The target is a PilZ domain-containing protein from Polyangiaceae.

Target sequence: MSEKRRHPRRVVRLAVAFQVGDGPRIDAFSRDLSIGGMFIVTDKPAPFNATVNLYMQLPGVKHEVTVKATVRWMEPDGMGVQFGLMGARETHALTQLLTGAPLSIR

Starting antibody Fv, with the heavy and light chains each numbered sequentially: VH: EVQLVQSGAEVKKPGSSVKVSCKASGGTFSIRSISWVRQAPGQGLEWMGGIIPSSGTTNYAQKFQGRVTITADESTSTAYMELSSLRSEDTAVYYCARGQRQTFSIISWGQGTLVTVSS VL: NFMLTQPHSVSESPGKTVTISCTRSSGGIYLTFLYWYQQRPGSAPTTVIYRISNRPSGVPDRFSGSIDSSSNSASLTISGLKTEDEADYYCQSYDIDNKTVVFGGGTKLTVL

Computed backbone of the complex, before any changes:
């Protein structure tokens, strides 16, 4: 089932790594993202409703950003995830990244 | 830890082909990618291409498109790189490398295979 | 497509700290992950930094990685320099548009 979207997504191709439990960390790229989540392009998605660790770099943040997320929808080429708790600095950096990016028609 | 063991050094004549093997052990061959990177004497690293063994997906650097073929056999956890129409400029050490599935960024490296092309 | 530019060489004394830069020519440095490789003379490269700032098991904590959005660059920092750190160092990223791995030109570190 598609997630009911609370935040508009913008087209940004951002490197992200995801990890299920203690499994391997898999590099991928976003198709689009918002302050509340992202769609991750991958041929090895995590199962619906699984918790994943996300690792990414954001503008103006010197260290790798780590955030927990939940798989909320699936498409043939990847998975949509909803971010868990994020700090104010990370949220600000996401907002800066999204500024001026095209709206996703997804 | 994943170990990558490559086939031995080769001496080849111009115009011939070489096929280098790379056997992976101690890790998940199917979840990762395998890249081939070469290094001519005194030069930097040059990515030739890579493969995702579980899907068969290949990407080739434009410079090598048409001359390089990268294959993998999941049942033996072995990748291969074949370079055709060899020239003296192809004299180099050829590395296989285990990388990230979708970006080919390198996690671990094989020991290298010297290929010498001379008449 | 983009290039990664490194200084050709750097040198520093044992016990000191050195930083090797890796500057991305176009697009934001943060858009793709940076990896760093060490190659001692006559040896295969080894990975010393993955995904910008992470160390593989067995790499000493005196090796660190970072990025700086304002200079559009990544850095490998080696503190407490030892003579065994003398090597060539390569940064690497991935160009999603051209589906290619991009290496920097390499930096020769001399420990004097």
């Amino acid at each position: 089932m598609s997630e009911k979207r609370r935040h508009p997504r913008r087209v940004v191709r951002l490197a992200v790594a995801f990890q299920v439990g203690d499994g391997p960390r898999i590099d991928a790229f976003s198709r689009d993202l918002s302050i509340g989540g992202m769609f991750i392009v991958t041929d090895k998605p995590a199962p619906f409703n699984a918790t994943v660790n996300l690792y990414m770099q954001l503008p103006g943040v010197k260290h790798e950003v780590t955030v927990k997320a939940t798989v909320r929808w699936m498409e043939p080429d990847g998975m949509g995830v909803q971010f868990g708790l994020m700090g104010a600095r990370e949220t600000h950096a996401l907002t800066q990244l999204l500024t001026g990016a095209p709206l996703s028609i997804r | 830890e994943v170990q990558l063991v490559q086939s031995g050094a080769e001496v080849k004549k111009p115009g011939s082909s070489v096929k280098v093997s790379c056997k992976a052990s101690g890790g998940t061959f199917s979840i990762r990618s395998i890249s081939w990177v070469r290094q001519a004497p005194g030069q930097g690293l040059e990515w030739m291409g890579g493969i995702i063994p579980s899907s068969g997906t290949t990407n080739y650097a434009q410079k090598f498109q048409g001359r390089v073929t990268i294959t993998a056999d999941e049942s033996t956890s072995t990748a291969y790189m074949e370079l055709s129409s060899l020239r003296s400029e192809d004299t180099a050490v050829y590395y296989c490398a285990r990388g990230q599935r979708q970006t080919f960024s390198i996690i671990s490296w094989g020991q290298g295979t010297l290929v010498t092309v001379s008449s | 497509n983009f290039m990664l530019t490194q200084p050709h060489s750097v040198s520093e004394s044992p016990g000191k700290t050195v930083t090797i830069s890796c500057t991305r020519s176009s697009g934001g440095i943060y858009l793709t992950f940076l990896y760093w490789y060490q190659q001692r003379p006559g040896s295969a490269p080894t990975t010393v930094i993955y995904r910008i700032s992470n160390r593989p098991s067995g790499v000493p904590d005196r090796f660190s990685g970072s990025i700086d959005s304002s200079s559009n660059s990544a850095s490998l920092t080696i503190s407490g320099l030892k003579t065994e750190d003398e090597a060539d160092y390569y940064c690497q990223s991935y160009d999603i548009d051209n589906k290619t791995v991009v290496f920097g030109g390499g930096t020769k570190l001399t420990v004097l």

All structures and effects described here come from comparing computed predictions, and none has been measured.

## Heavy Arg101Tyr

What does heavy Arg101Tyr do in CDR-H3?

It is expected to hurt. The arginine forms a salt bridge with target Asp43 and rests against the like-charged Lys44. Tyrosine touches both, hydrogen-bonds to Asp43 and reaches target Ile26, while heavy Gln102 loses contact with target Ala28. The bulky ring may unsettle its neighbor in the loop.

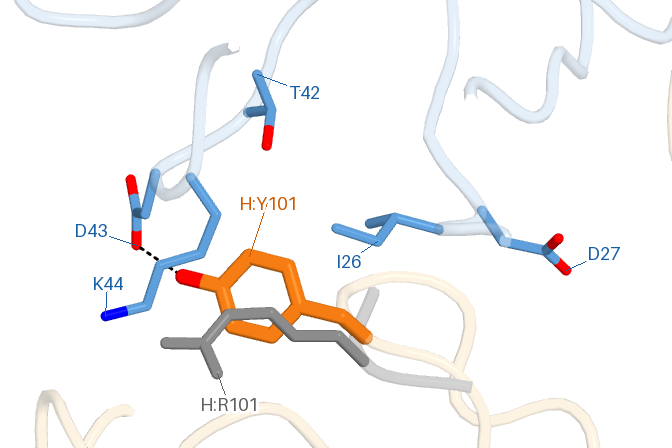
Heavy Arg101Tyr, with the old side chain gray, the new one orange, and target residues including Ile26, Asp43 and Lys44 blue. Dashes in these pictures mark polar contacts in a single prediction; the text goes by what most predictions agree on, which may be fewer bonds.

## Heavy Arg32Trp

How does heavy Arg32Trp fare in CDR-H1?

Predicted affinity is about the same. Arginine hydrogen-bonds to the backbone of target Arg25, whereas tryptophan finds no lasting partner, so that bond appears dispensable. The starting design remains the baseline.

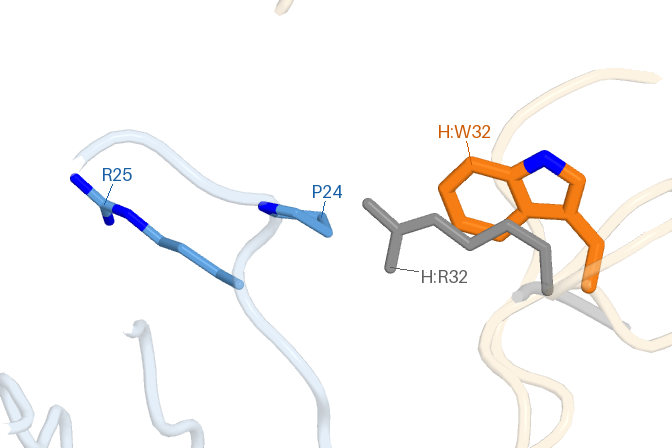
Heavy Arg32Trp beside target Pro24 and Arg25.

## Light Phe33Ala

What follows from light Phe33Ala in CDR-L1?

Predicted affinity is lower. The phenyl ring lies across target Ala15, Val16, Ala17, Asp27 and Met56, while alanine only grazes Ala15 and Asp27. A methyl group is probably too small to cover this largely nonpolar patch.

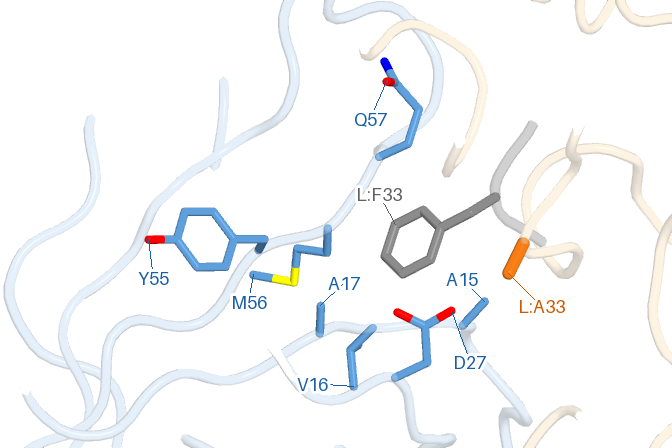
Light Phe33Ala with target Ala15, Val16, Ala17, Asp27 and Met56.

## Light Tyr94Glu

What is the effect of light Tyr94Glu in CDR-L3?

It is expected to hurt badly. Tyrosine sits against target Phe29, and with glutamate the antibody cannot be placed reliably on the target. Trading an aromatic partner for a charge beside a hydrophobic ring is a likely cause.

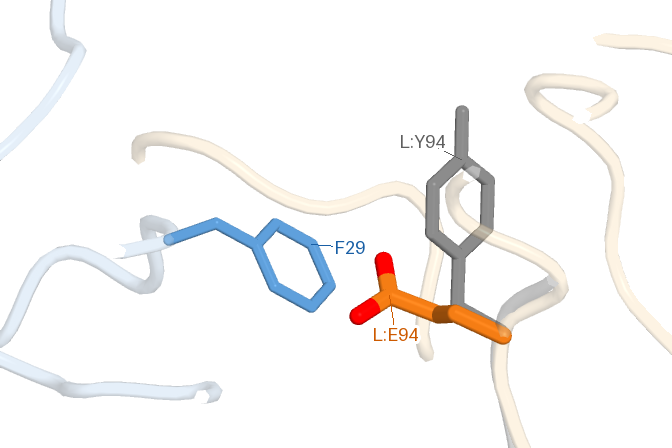
Light Tyr94Glu, overlaid on the baseline pose, near target Phe29.

## Heavy 32 and 103, light 33

What happens with heavy Arg32Ser + heavy Thr103Asp + light Phe33Gly?

Predicted affinity is far lower, and no dependable binding arrangement emerges. In the baseline, heavy Arg32 bonds to the target Arg25 backbone, heavy Thr103 bonds to target Asp27 and touches Phe29, and light Phe33 covers the patch around target Val16. Aspartate could repel Asp27, and glycine could leave the patch bare, but these effects cannot be separated.

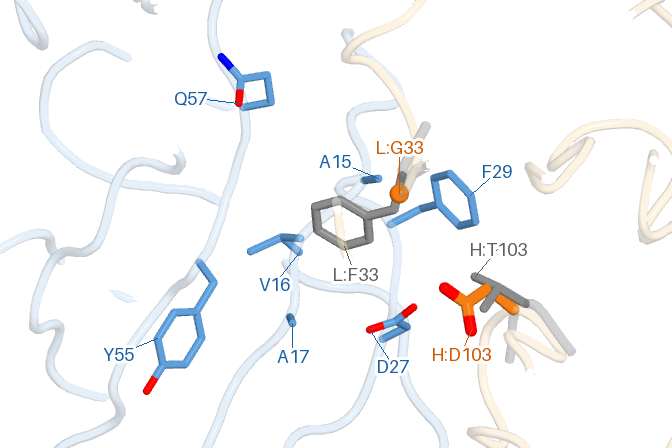
Light Phe33Gly + heavy Thr103Asp, overlaid on the baseline pose, with target Val16, Asp27 and Phe29.

## Heavy Arg101Pro

How does CDR-H3 respond to heavy Arg101Pro?

Little change is expected, and the baseline stays. Proline gives up arginine's contacts with target Asp43 and Lys44, and heavy Gln102 lets go of target Thr42. The salt bridge seems inessential, perhaps because repulsion from Lys44 offsets it.

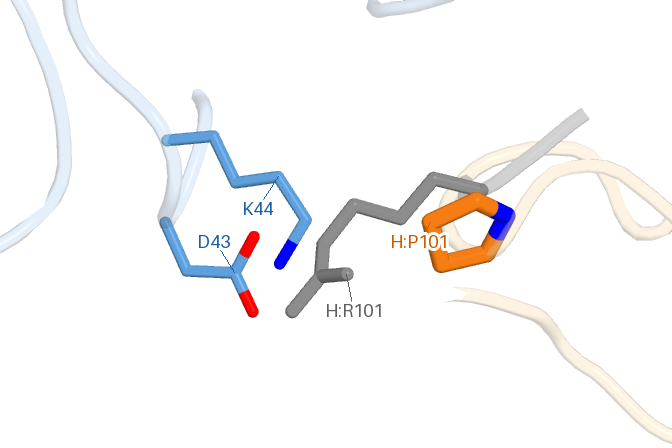
Heavy Arg101Pro beside target Asp43 and Lys44.

## Heavy Gln100Glu

What does heavy Gln100Glu do in the same loop?

It is expected to help, and this variant becomes the baseline. Both side chains lie against target Asp27, and glutamate brings a like charge close, which does not explain a gain. However, heavy Arg101 and Gln102 acquire backbone hydrogen bonds to Asp27, and Gln102 exchanges target Thr42 for Phe29. The benefit may come from this resettling of the loop.

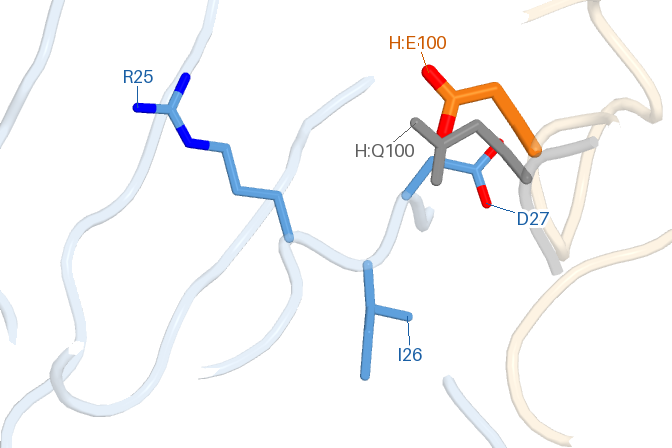
Heavy Gln100Glu with target Arg25, Ile26 and Asp27.

## Heavy Arg101Asn

How does heavy Arg101Asn compare with this baseline?

Its predicted affinity is lower. Asparagine hydrogen-bonds to target Asp27 but lacks arginine's contacts with Asp43 and Lys44. The antibody shifts, with heavy Arg32 leaving target Arg25 for Asp43 and heavy Glu100 no longer resting on Asp27. Since proline is tolerated on the earlier baseline, the shift may matter more than arginine's lost salt bridge.

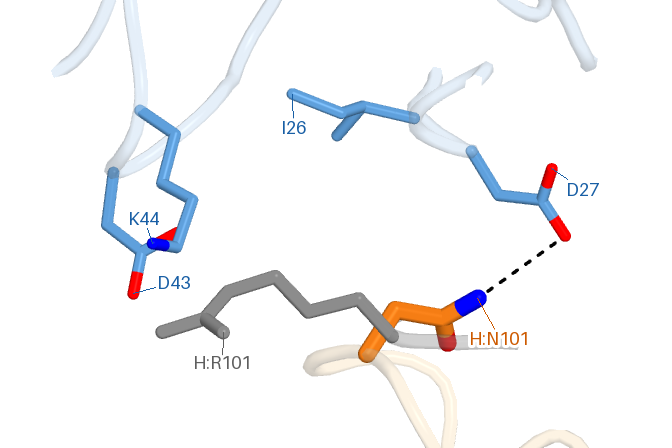
Heavy Arg101Asn among target Ile26, Asp27, Asp43 and Lys44.

## Light Leu31Gln

What comes of light Leu31Gln in CDR-L1?

Predicted affinity is higher, so the substitution is carried forward. Glutamine keeps the backbone-to-backbone hydrogen bond with target Ala15 and adds contact with Arg13, where a polar amide plausibly fits better than leucine. Heavy Gln102 also engages target Thr42 and Asp43, which may contribute.

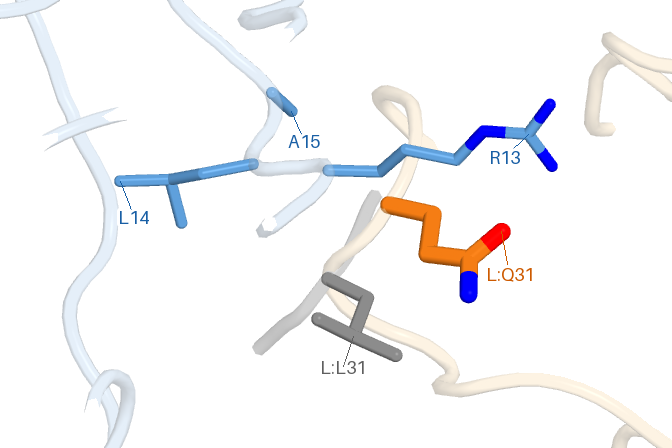
Light Leu31Gln with target Arg13, Leu14 and Ala15.

## Heavy 31, light 51 and 52

How does heavy Ile31Asp + light Arg51Gln + light Ile52Phe fare?

The combination is expected to help and becomes the baseline. In CDR-H1, aspartate forms a salt bridge with target Lys44, where isoleucine has no consistent partner. In CDR-L2, glutamine trades arginine's contact with target Ala17 and salt bridge to Asp27 for a hydrogen bond to the Arg25 backbone. Phenylalanine keeps isoleucine's contact with target Gln57 and extends to Ala15. Charge pairing and wider coverage could both contribute, but no substitution is tested alone.

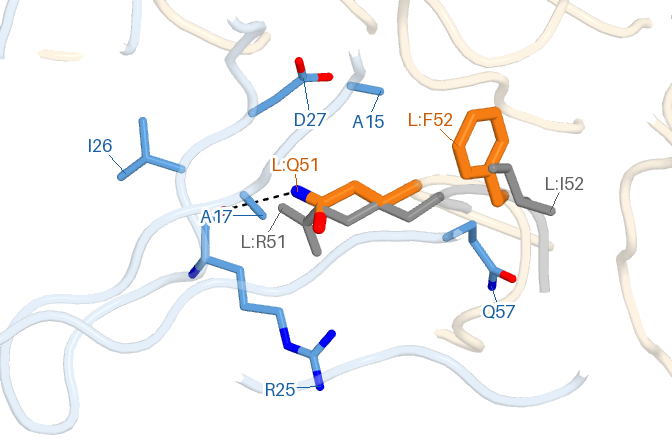
Light Arg51Gln + Ile52Phe with target Ala15, Ala17, Arg25, Asp27 and Gln57.

## Heavy Arg101Thr

What is the effect of heavy Arg101Thr in CDR-H3?

Predicted affinity holds about level, and arginine is retained. Threonine replaces the salt bridge to target Asp43 with a hydrogen bond and still touches Lys44. Giving up both attraction and repulsion may roughly balance out.

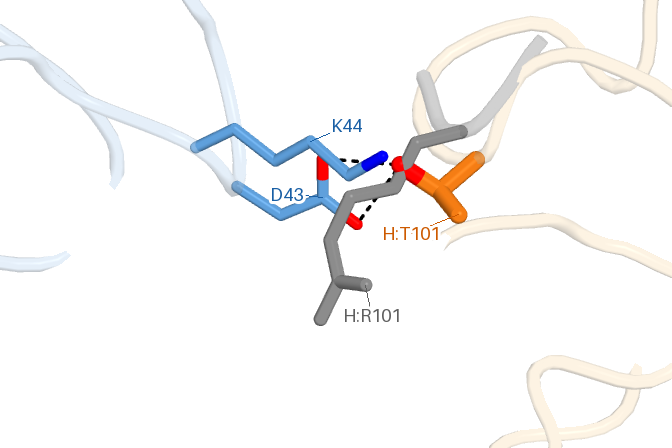
Heavy Arg101Thr next to target Asp43 and Lys44.

## Light Gln31Asp

What does light Gln31Asp do in CDR-L1?

It is expected to hurt greatly. Aspartate stays against target Arg13 and forms a salt bridge with it, but the backbone bond to target Ala15 disappears and the antibody sits differently. The charge pair apparently cannot make up for the lost alignment.

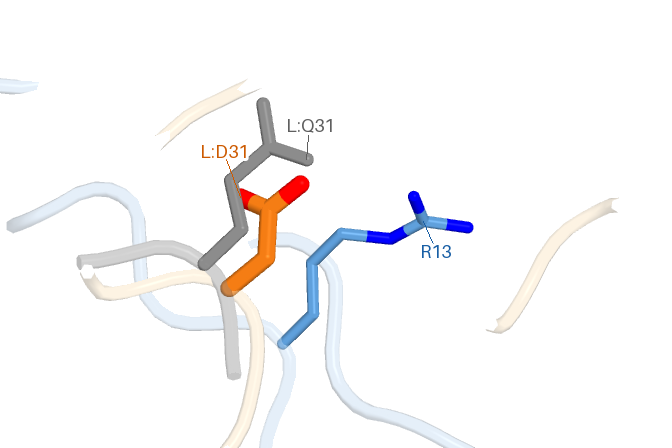
Light Gln31Asp near target Arg13, with the baseline overlaid on the variant's pose.

## Heavy Gln102Val

How does heavy Gln102Val fare in CDR-H3?

Predicted affinity is much lower. Glutamine lies against target Ala28 and Thr42 and hydrogen-bonds to Thr42 and Asp43, including the latter's backbone. With valine, the antibody's placement is uncertain, probably because this short, branched, nonpolar side chain offers neither that reach nor those bonds.

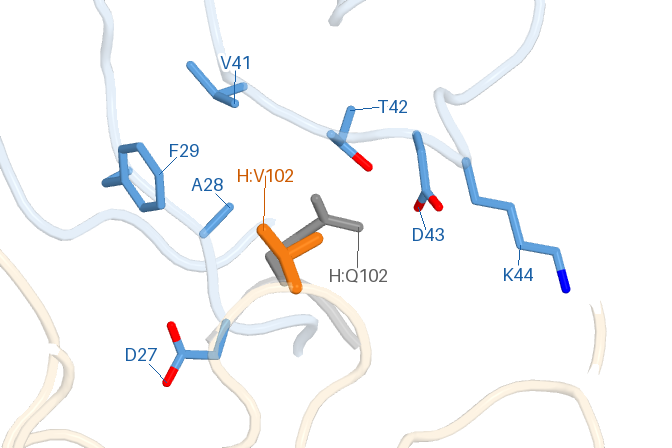
Heavy Gln102Val, overlaid on the baseline pose, with target Ala28, Thr42 and Asp43.

## Light Gln31Glu

What happens with light Gln31Glu in CDR-L1?

The variant has far lower predicted affinity. The residue's backbone bonds to target Arg13 instead of Ala15, and the antibody adopts another pose. Glutamate closely matches glutamine in shape, so this result and the aspartate variant both point to negative charge as the likely problem.

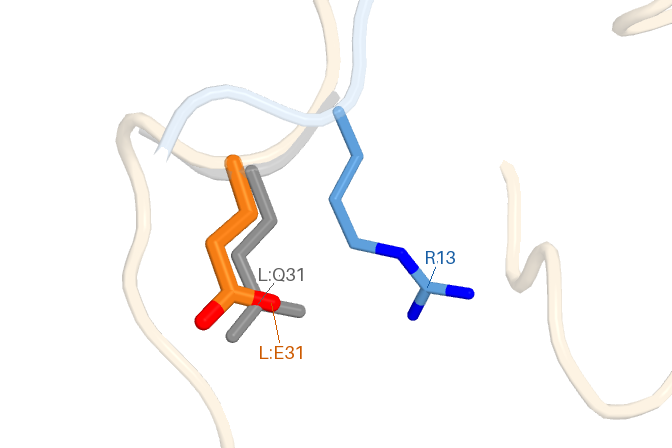
Light Gln31Glu near target Arg13, with the baseline overlaid on the variant's pose.

## Heavy 100, light 33 and 96

What follows from heavy Glu100Lys + light Phe33Trp + light Ile96Glu?

Together they are expected to hurt severely, and no trustworthy arrangement of the complex results. In the baseline, heavy Glu100 touches target Asp27, light Phe33 covers target Ala15 through Ala17, and light Ile96 rests on target Arg13 and Phe29. Tryptophan may crowd its patch and glutamate may suit Phe29 poorly, but no single substitution can be blamed.

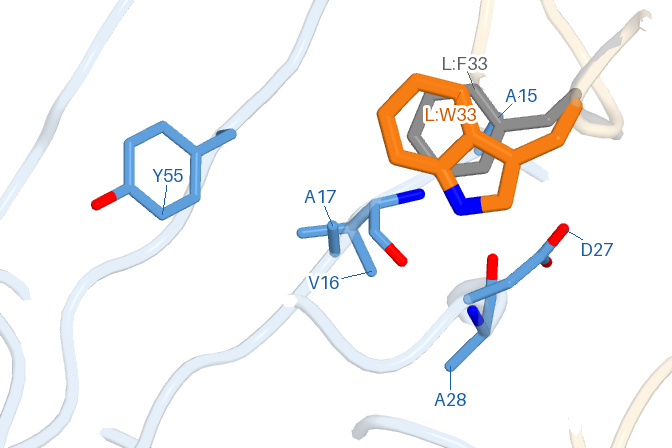
Light Phe33Trp, overlaid on the baseline pose, with target Ala15, Val16, Ala17 and Asp27.

## What the predictions favor

The best design carries heavy Ile31Asp + Gln100Glu and light Leu31Gln + Arg51Gln + Ile52Phe. Its predicted affinity is far higher than that of the start, and its interface is modelled with confidence.

Final sequence: VH: EVQLVQSGAEVKKPGSSVKVSCKASGGTFSDRSISWVRQAPGQGLEWMGGIIPSSGTTNYAQKFQGRVTITADESTSTAYMELSSLRSEDTAVYYCARGERQTFSIISWGQGTLVTVSS VL: NFMLTQPHSVSESPGKTVTISCTRSSGGIYQTFLYWYQQRPGSAPTTVIYQFSNRPSGVPDRFSGSIDSSSNSASLTISGLKTEDEADYYCQSYDIDNKTVVFGGGTKLTVL

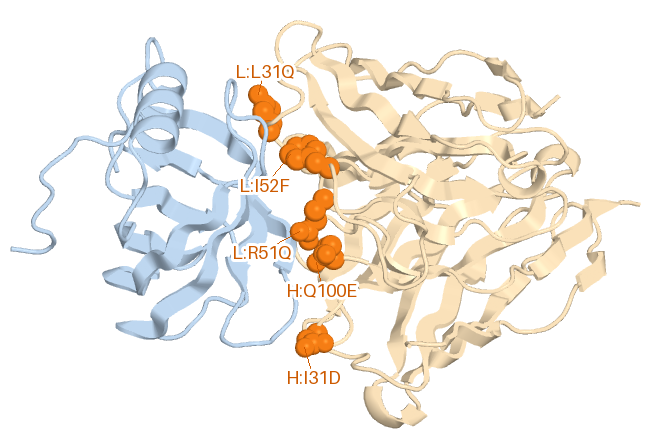
The whole final complex, with the target pale blue, the antibody pale orange, and side chains that differ from the start as orange spheres.

The predictions favor aromatic cover for the target's nonpolar surfaces: light Phe33 over target Ala15 through Ala17, and light Tyr94, accompanied by light Ile96, against target Phe29. They also favor neutral glutamine at heavy 102, bonding to target Thr42 and Asp43, and at light 31, touching target Arg13 while its backbone pairs with Ala15.

Glutamate is preferred to glutamine at heavy 100, possibly through its effect on the loop. Heavy Asp31 with light Gln51 and Phe52 is favored as a set. There is more latitude at heavy 32, which tolerates tryptophan, and at heavy 101, where proline and threonine are neutral although tyrosine and asparagine are expected to hurt.

The predictions argue against shrinking light Phe33, placing valine at heavy 102 or glutamate at light 94, and making light 31 acidic, even with a target arginine close by.